# Nanobody variants against a small peptidoglycan-associated lipoprotein

The surface this nanobody covers consists of a β-strand, a short loop and the helix that follows, near the C-terminus of a small peptidoglycan-associated lipoprotein from Bacillaceae.

Target sequence: MKGLPLLFIASLLFITSSCNHVDSKKDLNIDQNIKQLIFFTDDQAYEQEVSYYDAIIELKKDFPIDIKNMKIITAKNARKYYDQFDIDRCPAILLVYNDQILVKVKGEATKEQIVAPINSALEKK

Starting nanobody: EVQLLESGGGEVQPGGSLRLSCAASGFTFSGDDMSWYRQAPGKQREWVSVITTKGKTYYAESVKGRFTISRDNAKNTLYLQMSSLRAEDTAVYYCAKSSGGVVGNEPEYWGQGTLVTVKP

The predicted pose of the binder on its target:
């Protein structure tokens, strides 16, 4: 009854969906003047992400403010950012600055594979 | 264009040593973190070590204490000194890096590799 107009409108929007979606960084409220850590996590799969949590704990020793300010995006909300950050699944951790990705670790990784690039990029402040 | 060329592989007895080199060109070598990976027959490629632009080093647990990564920015060369080699170190070893603006665990550029064989 009232669903036909919505289906018709959805079909029209599907036809006009040429990519004008550019504002994911604003949705995350990222300060362009700081290096921002972003952790894409699946809280339903914690055991598969142990190395990421261990890396965050290690990084907190030398970079407590950066870790405190880290943005955490759960899998439920993460898909809308996948194309922007060129990731396709959780877990993933990124460091971004001034609209540039400085670090991207995704999928299976050891603690050292996560710590090393983040430490390197944060030391260059 | 980015080029990475590994050398120094060969056959060695258990407990022996080898030094691998990776000659790099086509980018500002001193501006990128550099990694070694390896792939044993029938296994997935695995990370071995990374050295940062400031010279800080990190190692996979399986090689810690036995392998030493280093770089010579004047010669655009990455090194891996391998000591106390074991049969499980048998693999093709790859030099690798990401693009200059992105550092992570999915290198974009790879060398062709150099074979290390540890014979019992």
């Amino acid at each position: 009854m009232k669903g036909l107009p919505l289906l018709f409108i959805a079909s029209l929007l599907f036809i006009t969906s040429s990519c004008n979606h550019v504002d994911s960084k604003k949705d995350l409220n990222i300060d362009q003047n700081i290096k921002q850590l972003i952790f894409f996590t699946d809280d339903q799969a914690y055991e598969q992400e142990v190395s990421y949590y261990d890396a965050i704990i290690e990084l907190k020793k030398d970079f407590p403010i950066d870790i405190k300010n880290m943005k955490i995006i759960t899998a439920k909300n993460a898909r809308k950012y996948y194309d922007q950050f060129d990731i396709d699944r959780c877990p993933a951790i990124l460091l971004v600055y001034n609209d540039q990705i400085l670090v991207k670790v995704k999928g299976e990784a050891t603690k050292e594979q996560i710590v090393a690039p983040i430490n390197s990029a944060l030391e260059k402040k | 264009e980015v080029q990475l060329l590994e050398s120094g592989g060969g056959e060695v007895q258990p407990g022996g040593s080898l030094r691998l080199s990776c000659a790099a060109s086509g980018f500002t070598f001193s501006g990128d973190d550099m990694s070694w990976y390896r792939q044993a027959p029938g296994k997935q490629r695995e990370w071995v070590s990374v050295i940062t632009t400031k010279g800080k080093t990190y190692y996979a647990e399986s090689v810690k204490g036995r392998f030493t990564i280093s770089r010579d920015n004047a010669k655009n060369t990455l090194y891996l000194q391998m000591s106390s080699l074991r049969a499980e170190d048998t693999a093709v070893y790859y030099c690798a890096k990401s693009s200059g603006g992105v550092v992570g665990n999915e290198p974009e550029y790879w060398g062709q590799g150099t074979l290390v064989t540890v014979k019992p």

Residues are numbered sequentially along each chain, not by an antibody scheme. At the start, the binder's CDR3 lies along target strand I101–K106, while CDR1, CDR2 and the framework meet target helix E112–E123. All structures and effects described here come from computation, not from measurement. Each trial changes the best design so far, called the parent.

## Trial 1: Y58T/V102I

Binder Y58 rests on target V115 and A116, and binder V102 on target I101. With Y58T/V102I, the predicted hold on the target loosens sharply. No reliable pose emerges, so neither change can be singled out.

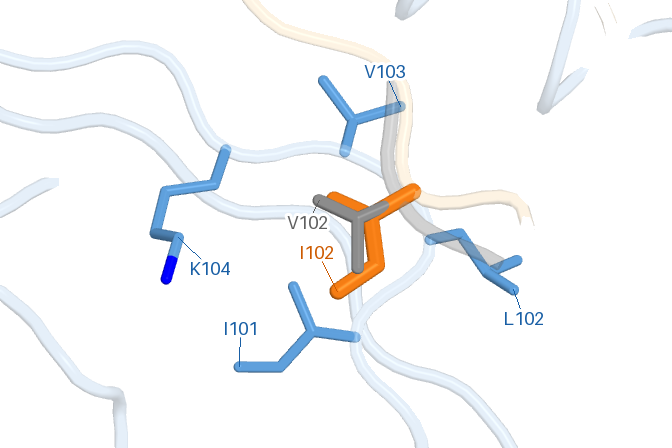
V102I beside target I101–K104, with the old side chain gray, the new one orange and target residues blue. The close-ups each come from a single predicted structure, whose polar contacts are dashed; the description keeps to bonds found in a majority of the models.

## Trial 2: K54S

Binder K54 hydrogen-bonds to the backbone of target E123. Due to K54S, the modelled interaction is reinforced, and this variant becomes the parent. S54 also bonds to E123, while binder N105 loses its bond to target E108. A short polar side chain may suit the helix end better than a flexible lysine.

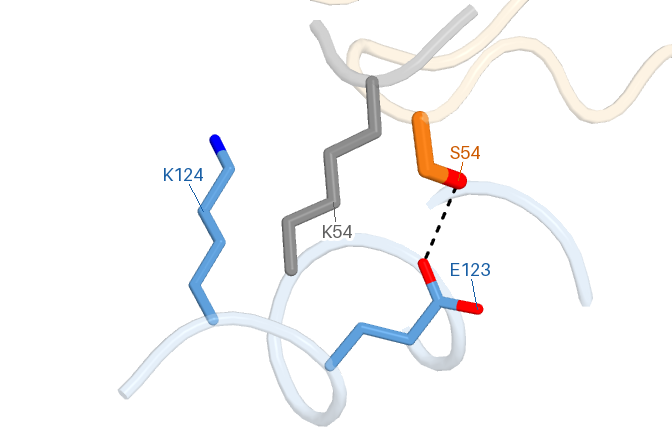
K54S beside target E123 and K124.

## Trial 3: T52Q/N105K

Binder T52 lies against target S120; binder N105 contacts target V105 and bonds to the backbone of target K106. As a result of T52Q/N105K, predicted affinity decreases greatly. The binder cannot be placed with confidence, and either longer side chain could be responsible.

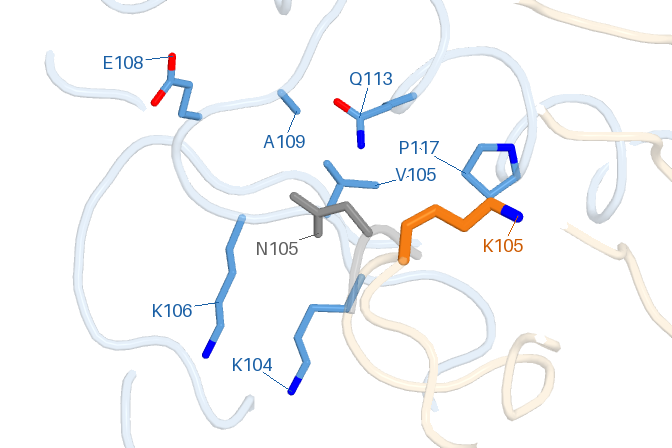
N105K laid onto the parent's pose, near target V105, K106 and E108.

## Trial 4: T53S/G101W

Binder T53 leans on target K124, and binder G101 grazes target I101 and L102. Following T53S/G101W, the binder is expected to bind more weakly. S53 scarcely reaches K124, and W101 settles on target A116 and P117. Despite a new salt bridge from binder D33 to K124, CDR3 loses its backbone bond to L102, suggesting that the bulky ring displaces the loop.

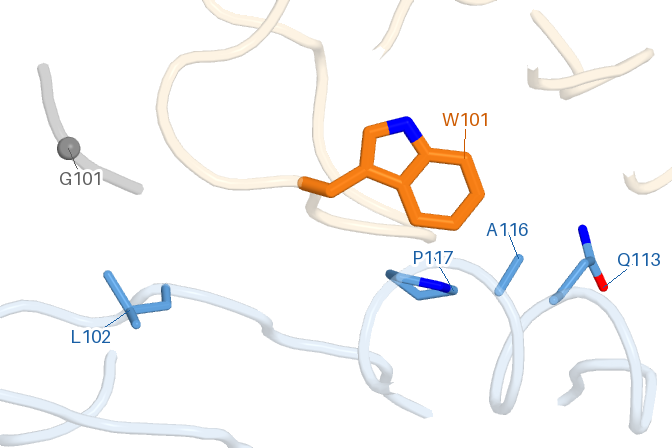
G101W near target A116 and P117, with the parent laid onto the new pose.

## Trial 5: D33T/Y58M

Binder D33 hydrogen-bonds to target S120, and binder Y58 covers target E112, V115 and A116. Under D33T/Y58M, computed affinity goes down steeply. T33 finds no lasting contact, M58 moves to target P117 and S120, and binder residues 52–54 lose their contacts. CDR2 appears to slip on the helix.

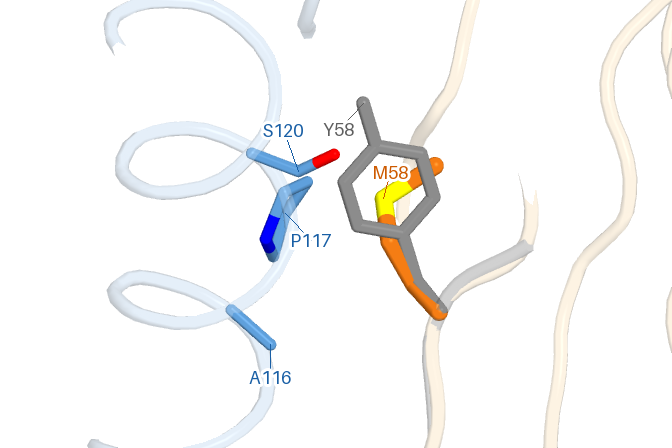
Y58M near target A116, P117 and S120, with the parent laid onto the new pose.

## Trial 6: D33S/Y59L

Binder D33 bonds to target S120, whereas binder Y59 only brushes target E112. D33S/Y59L yields a far looser predicted binder than the parent, with no dependable pose. Loss of the aspartate's bond is a plausible cause, although it is not isolated.

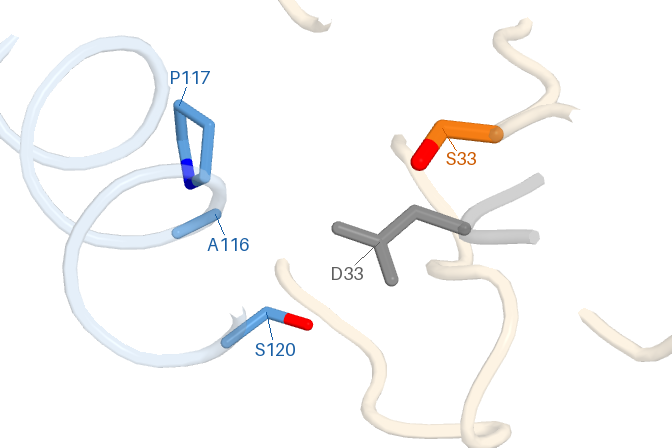
D33S beside target A116, P117 and S120.

## Trial 7: T53A/G104V

Binder T53 contacts target K124, and binder G104 skims target K104, V105 and P117. With T53A/G104V, the predicted hold tightens, and both changes carry forward. A53 hardly touches the target, but V104 nestles against target V103 and P117 and pairs its backbone with target K104. Binder V103 gives up its backbone bonds, while binder G101 gains one to target I101. The loop seems to shift register, placing the new valine between strand and helix.

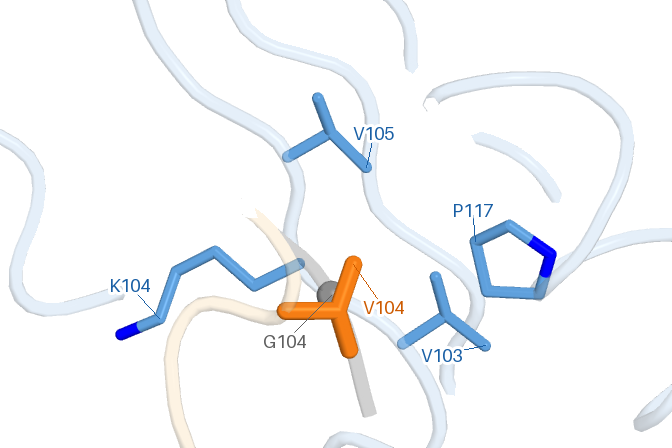
G104V among target V103, K104, V105 and P117.

## Trial 8: D33K/E106D

Binder D33 bonds to target S120, and binder E106 now forms a salt bridge with target R89. Due to D33K/E106D, the modelled interaction is severely undermined. The pose is uncertain; charge reversal at 33 and shorter reach at 106 could each contribute.

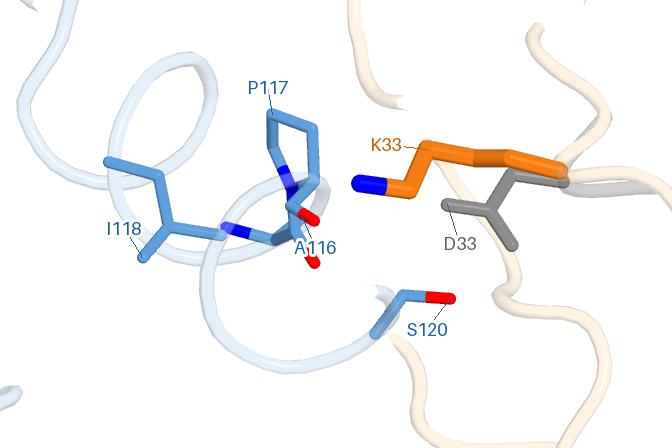
D33K laid onto the parent's pose, near target A116, P117 and S120.

## Trial 9: V104G

Binder V104 sits against target V103 and P117 and pairs with target K104. As a result of V104G, predicted affinity decreases. Glycine makes only glancing contact, and the bond from binder G101 to target I101 disappears. Since A53 remains, this reversal shows that the valine contributes in this parent, probably through nonpolar packing.

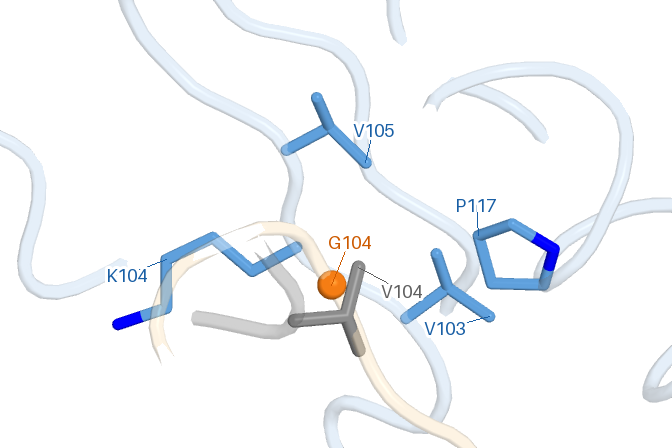
V104G among target V103, K104, V105 and P117.

## Trial 10: K56Q/G101K

Binder K56 bonds to target N119 and forms a salt bridge with target E123; binder G101 pairs with the backbone of target I101. Following K56Q/G101K, the binder is predicted to bind much more weakly. Q56 offers only a hydrogen bond to E123, and K101 barely meets the strand. Both the lost charge pair and the lost backbone bond may matter.

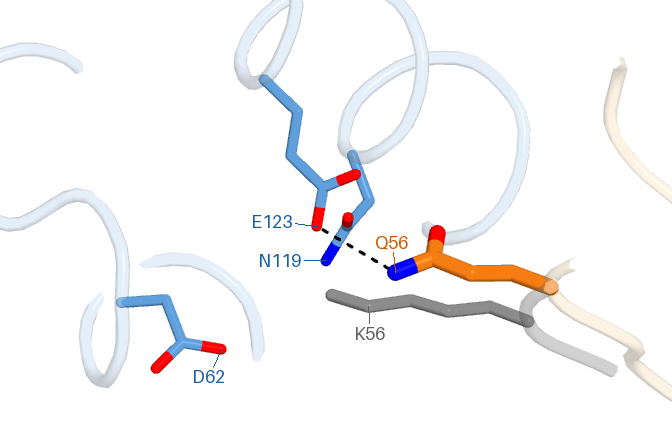
K56Q with target D62, N119 and E123.

## Trial 11: V103R/V104G

Binder V103 lies on target K104 and K106, and binder V104 on target V103 and P117. Under V103R/V104G, computed affinity goes up, giving a new parent. R103 pairs its backbone with target L102 and K104, lies across P117 and hydrogen-bonds to target S120, despite the nearby positive charge of target K124. Binder V102 regains target I101, and binder E106 its salt bridge to K106.

Only the arginine separates this variant from that of trial 9, so it earns the credit. Its length probably lets one residue engage both strand and helix.

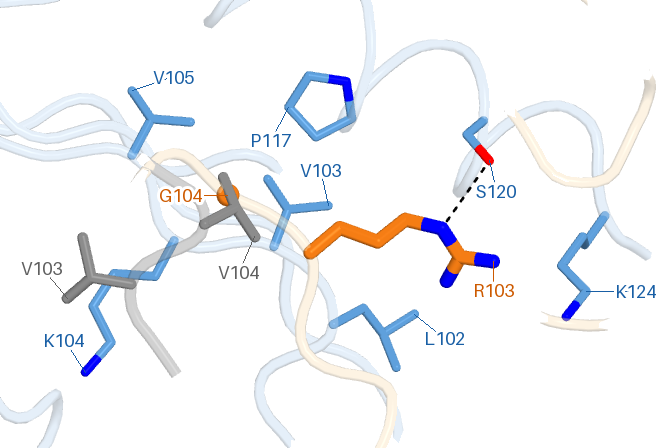
V103R/V104G near target L102, K104, P117 and S120, with the previous parent laid onto the new pose.

## Trial 12: T52Y/R103T

Binder T52 and R103 both meet target S120, and R103 also pairs with the strand. T52Y/R103T gives a much looser predicted binder than the parent. No trustworthy pose results; tyrosine may crowd the helix, or threonine may fall short of it.

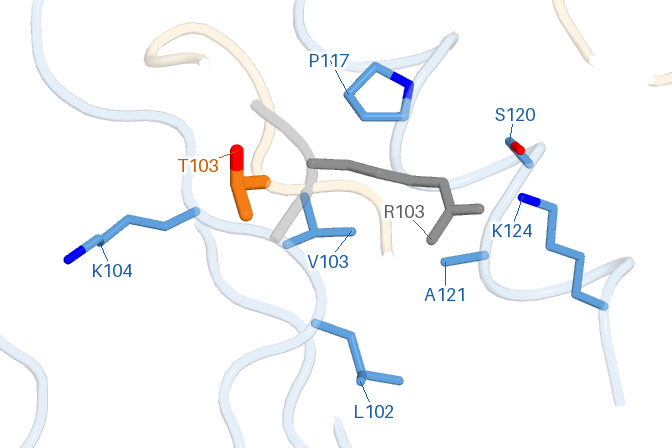
R103T near target L102, K104, P117 and S120.

## Trial 13: V102I

Binder V102 touches target I101. With V102I, the predicted hold is essentially unchanged, and the parent stays. Isoleucine makes the same contact, apparently with room for its extra carbon. This points to Y58T as the likelier cause in trial 1, though the parent differs.

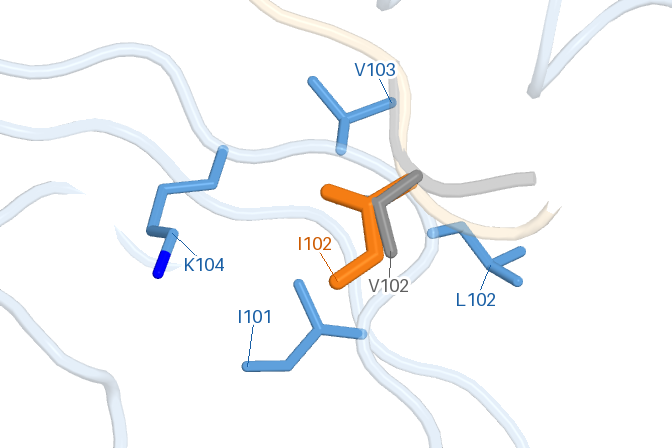
V102I beside target I101–K104.

## Trial 14: Y58F/G101W

Binder Y58 rests on target V115 and A116, and binder G101 grazes target L102. Due to Y58F/G101W, the modelled interaction is greatly undermined. F58 keeps the ring's contacts and adds target N119, while W101 touches little. Binder V102 loses target I101, and binder R103 leaves the helix. Disruption of CDR3 seems likely, but the missing hydroxyl cannot be excluded.

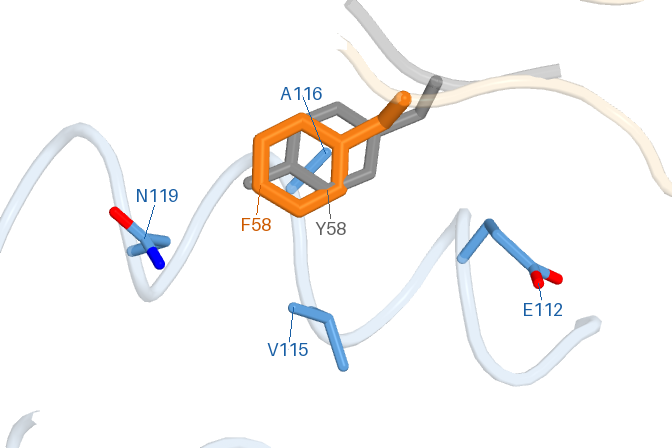
Y58F beside target E112, V115, A116 and N119.

## Trial 15: G101L/R103I

Binder G101 skims target L102, and binder R103 reaches from the strand to target S120. As a result of G101L/R103I, predicted affinity decreases sharply. L101 rests on L102, and I103 preserves the backbone pairing and contact with target P117. The S120 bond and binder V102's contact with target I101 vanish, which may outweigh the added packing.

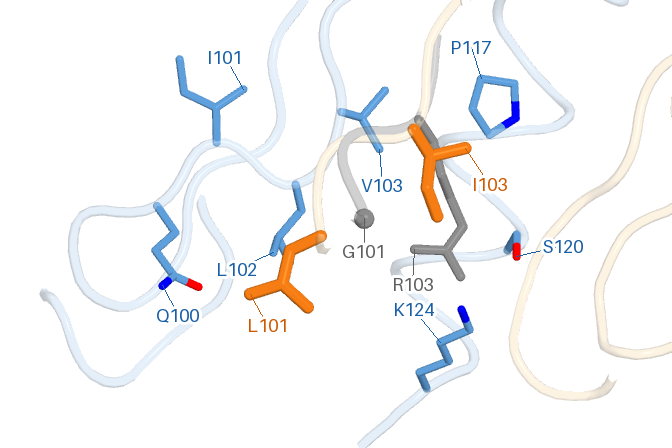
G101L/R103I near target I101, L102, P117 and S120.

## Trial 16: Y58S

Binder Y58 covers target V115 and A116. Following Y58S, the binder is expected to bind far more weakly. Serine scarcely reaches the helix, and binder K56 loses its bond to target N119. This single change suggests that the ring covers a nonpolar patch and steadies neighboring contacts.

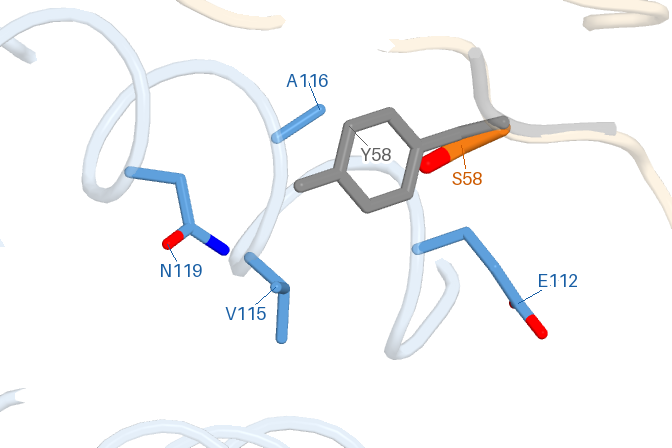
Y58S beside target E112, V115, A116 and N119.

## Trial 17: Y59R

Binder Y59 has only marginal contact with target E112. Under Y59R, computed affinity holds steady, and the parent is retained. Arginine stays equally peripheral, which probably explains the tolerance. Binder E61 no longer sits near the like-charged E112, without evident benefit.

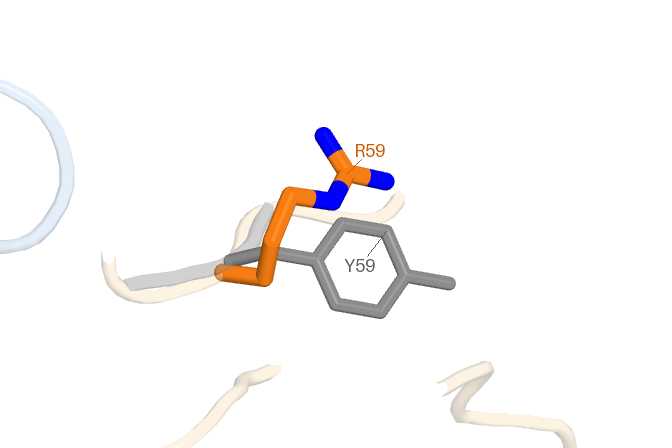
Y59R, with no target residue close enough to draw.

## Trial 18: K56H/N105H

Binder K56 engages target N119 and E123, and binder N105 meets target V105 and the backbone of target K106. K56H/N105H produces a looser predicted binder than the parent. H56 makes only a hydrogen bond to E123. H105 touches target V105, A109 and Q113 but lacks the backbone bond, and binder E106 loses its salt bridge. Broader packing apparently fails to replace these polar contacts.

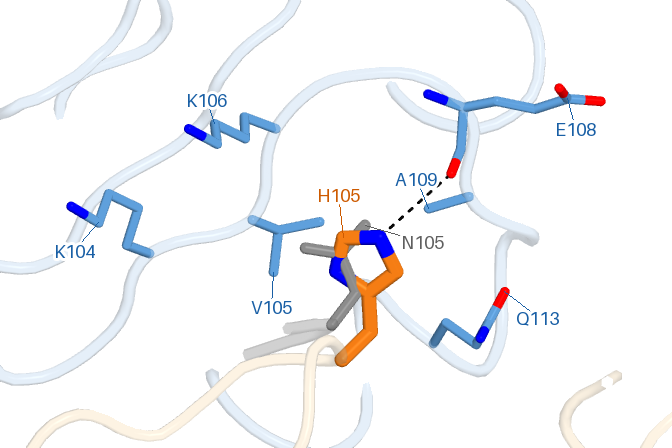
N105H near target V105, K106, A109 and Q113.

## The best design

The variant from trial 11 ranks highest. It differs from the start by T53A/K54S/V103R and is predicted to bind far more strongly, with a confidently modelled interface.

Final sequence: EVQLLESGGGEVQPGGSLRLSCAASGFTFSGDDMSWYRQAPGKQREWVSVITASGKTYYAESVKGRFTISRDNAKNTLYLQMSSLRAEDTAVYYCAKSSGGVRGNEPEYWGQGTLVTVKP

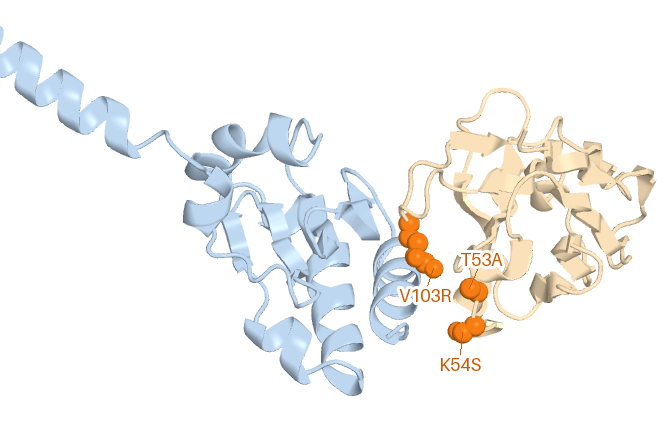
The final complex, with the target pale blue, the binder pale orange and the side chains of T53A/K54S/V103R as orange spheres.

## What this target wants from a binder

The predictions favor a binder that joins strand to helix. In CDR3, they favor arginine at 103, pairing with the strand while reaching target P117 and S120. Around it sit glycine at 101, valine or isoleucine at 102, asparagine at 105 for a backbone bond, and glutamate at 106 opposite target K106. Valine at binder position 104 helps beside binder V103, but the best design combines glycine there with R103.

Along the helix, they favor the binder's aromatic Y58 over target V115 and A116, positive K56 and small polar S54 at target E123, and D33 and compact T52 at target S120. Framework W47, never varied, covers target E112 and Q113, while binder position 59 tolerates arginine.

The clearest change to avoid is a small side chain at binder position 58. Replacing D33 or K56, or enlarging binder residues 52, 101 or 105, also accompanies weaker predicted binding, although that evidence comes only from paired changes.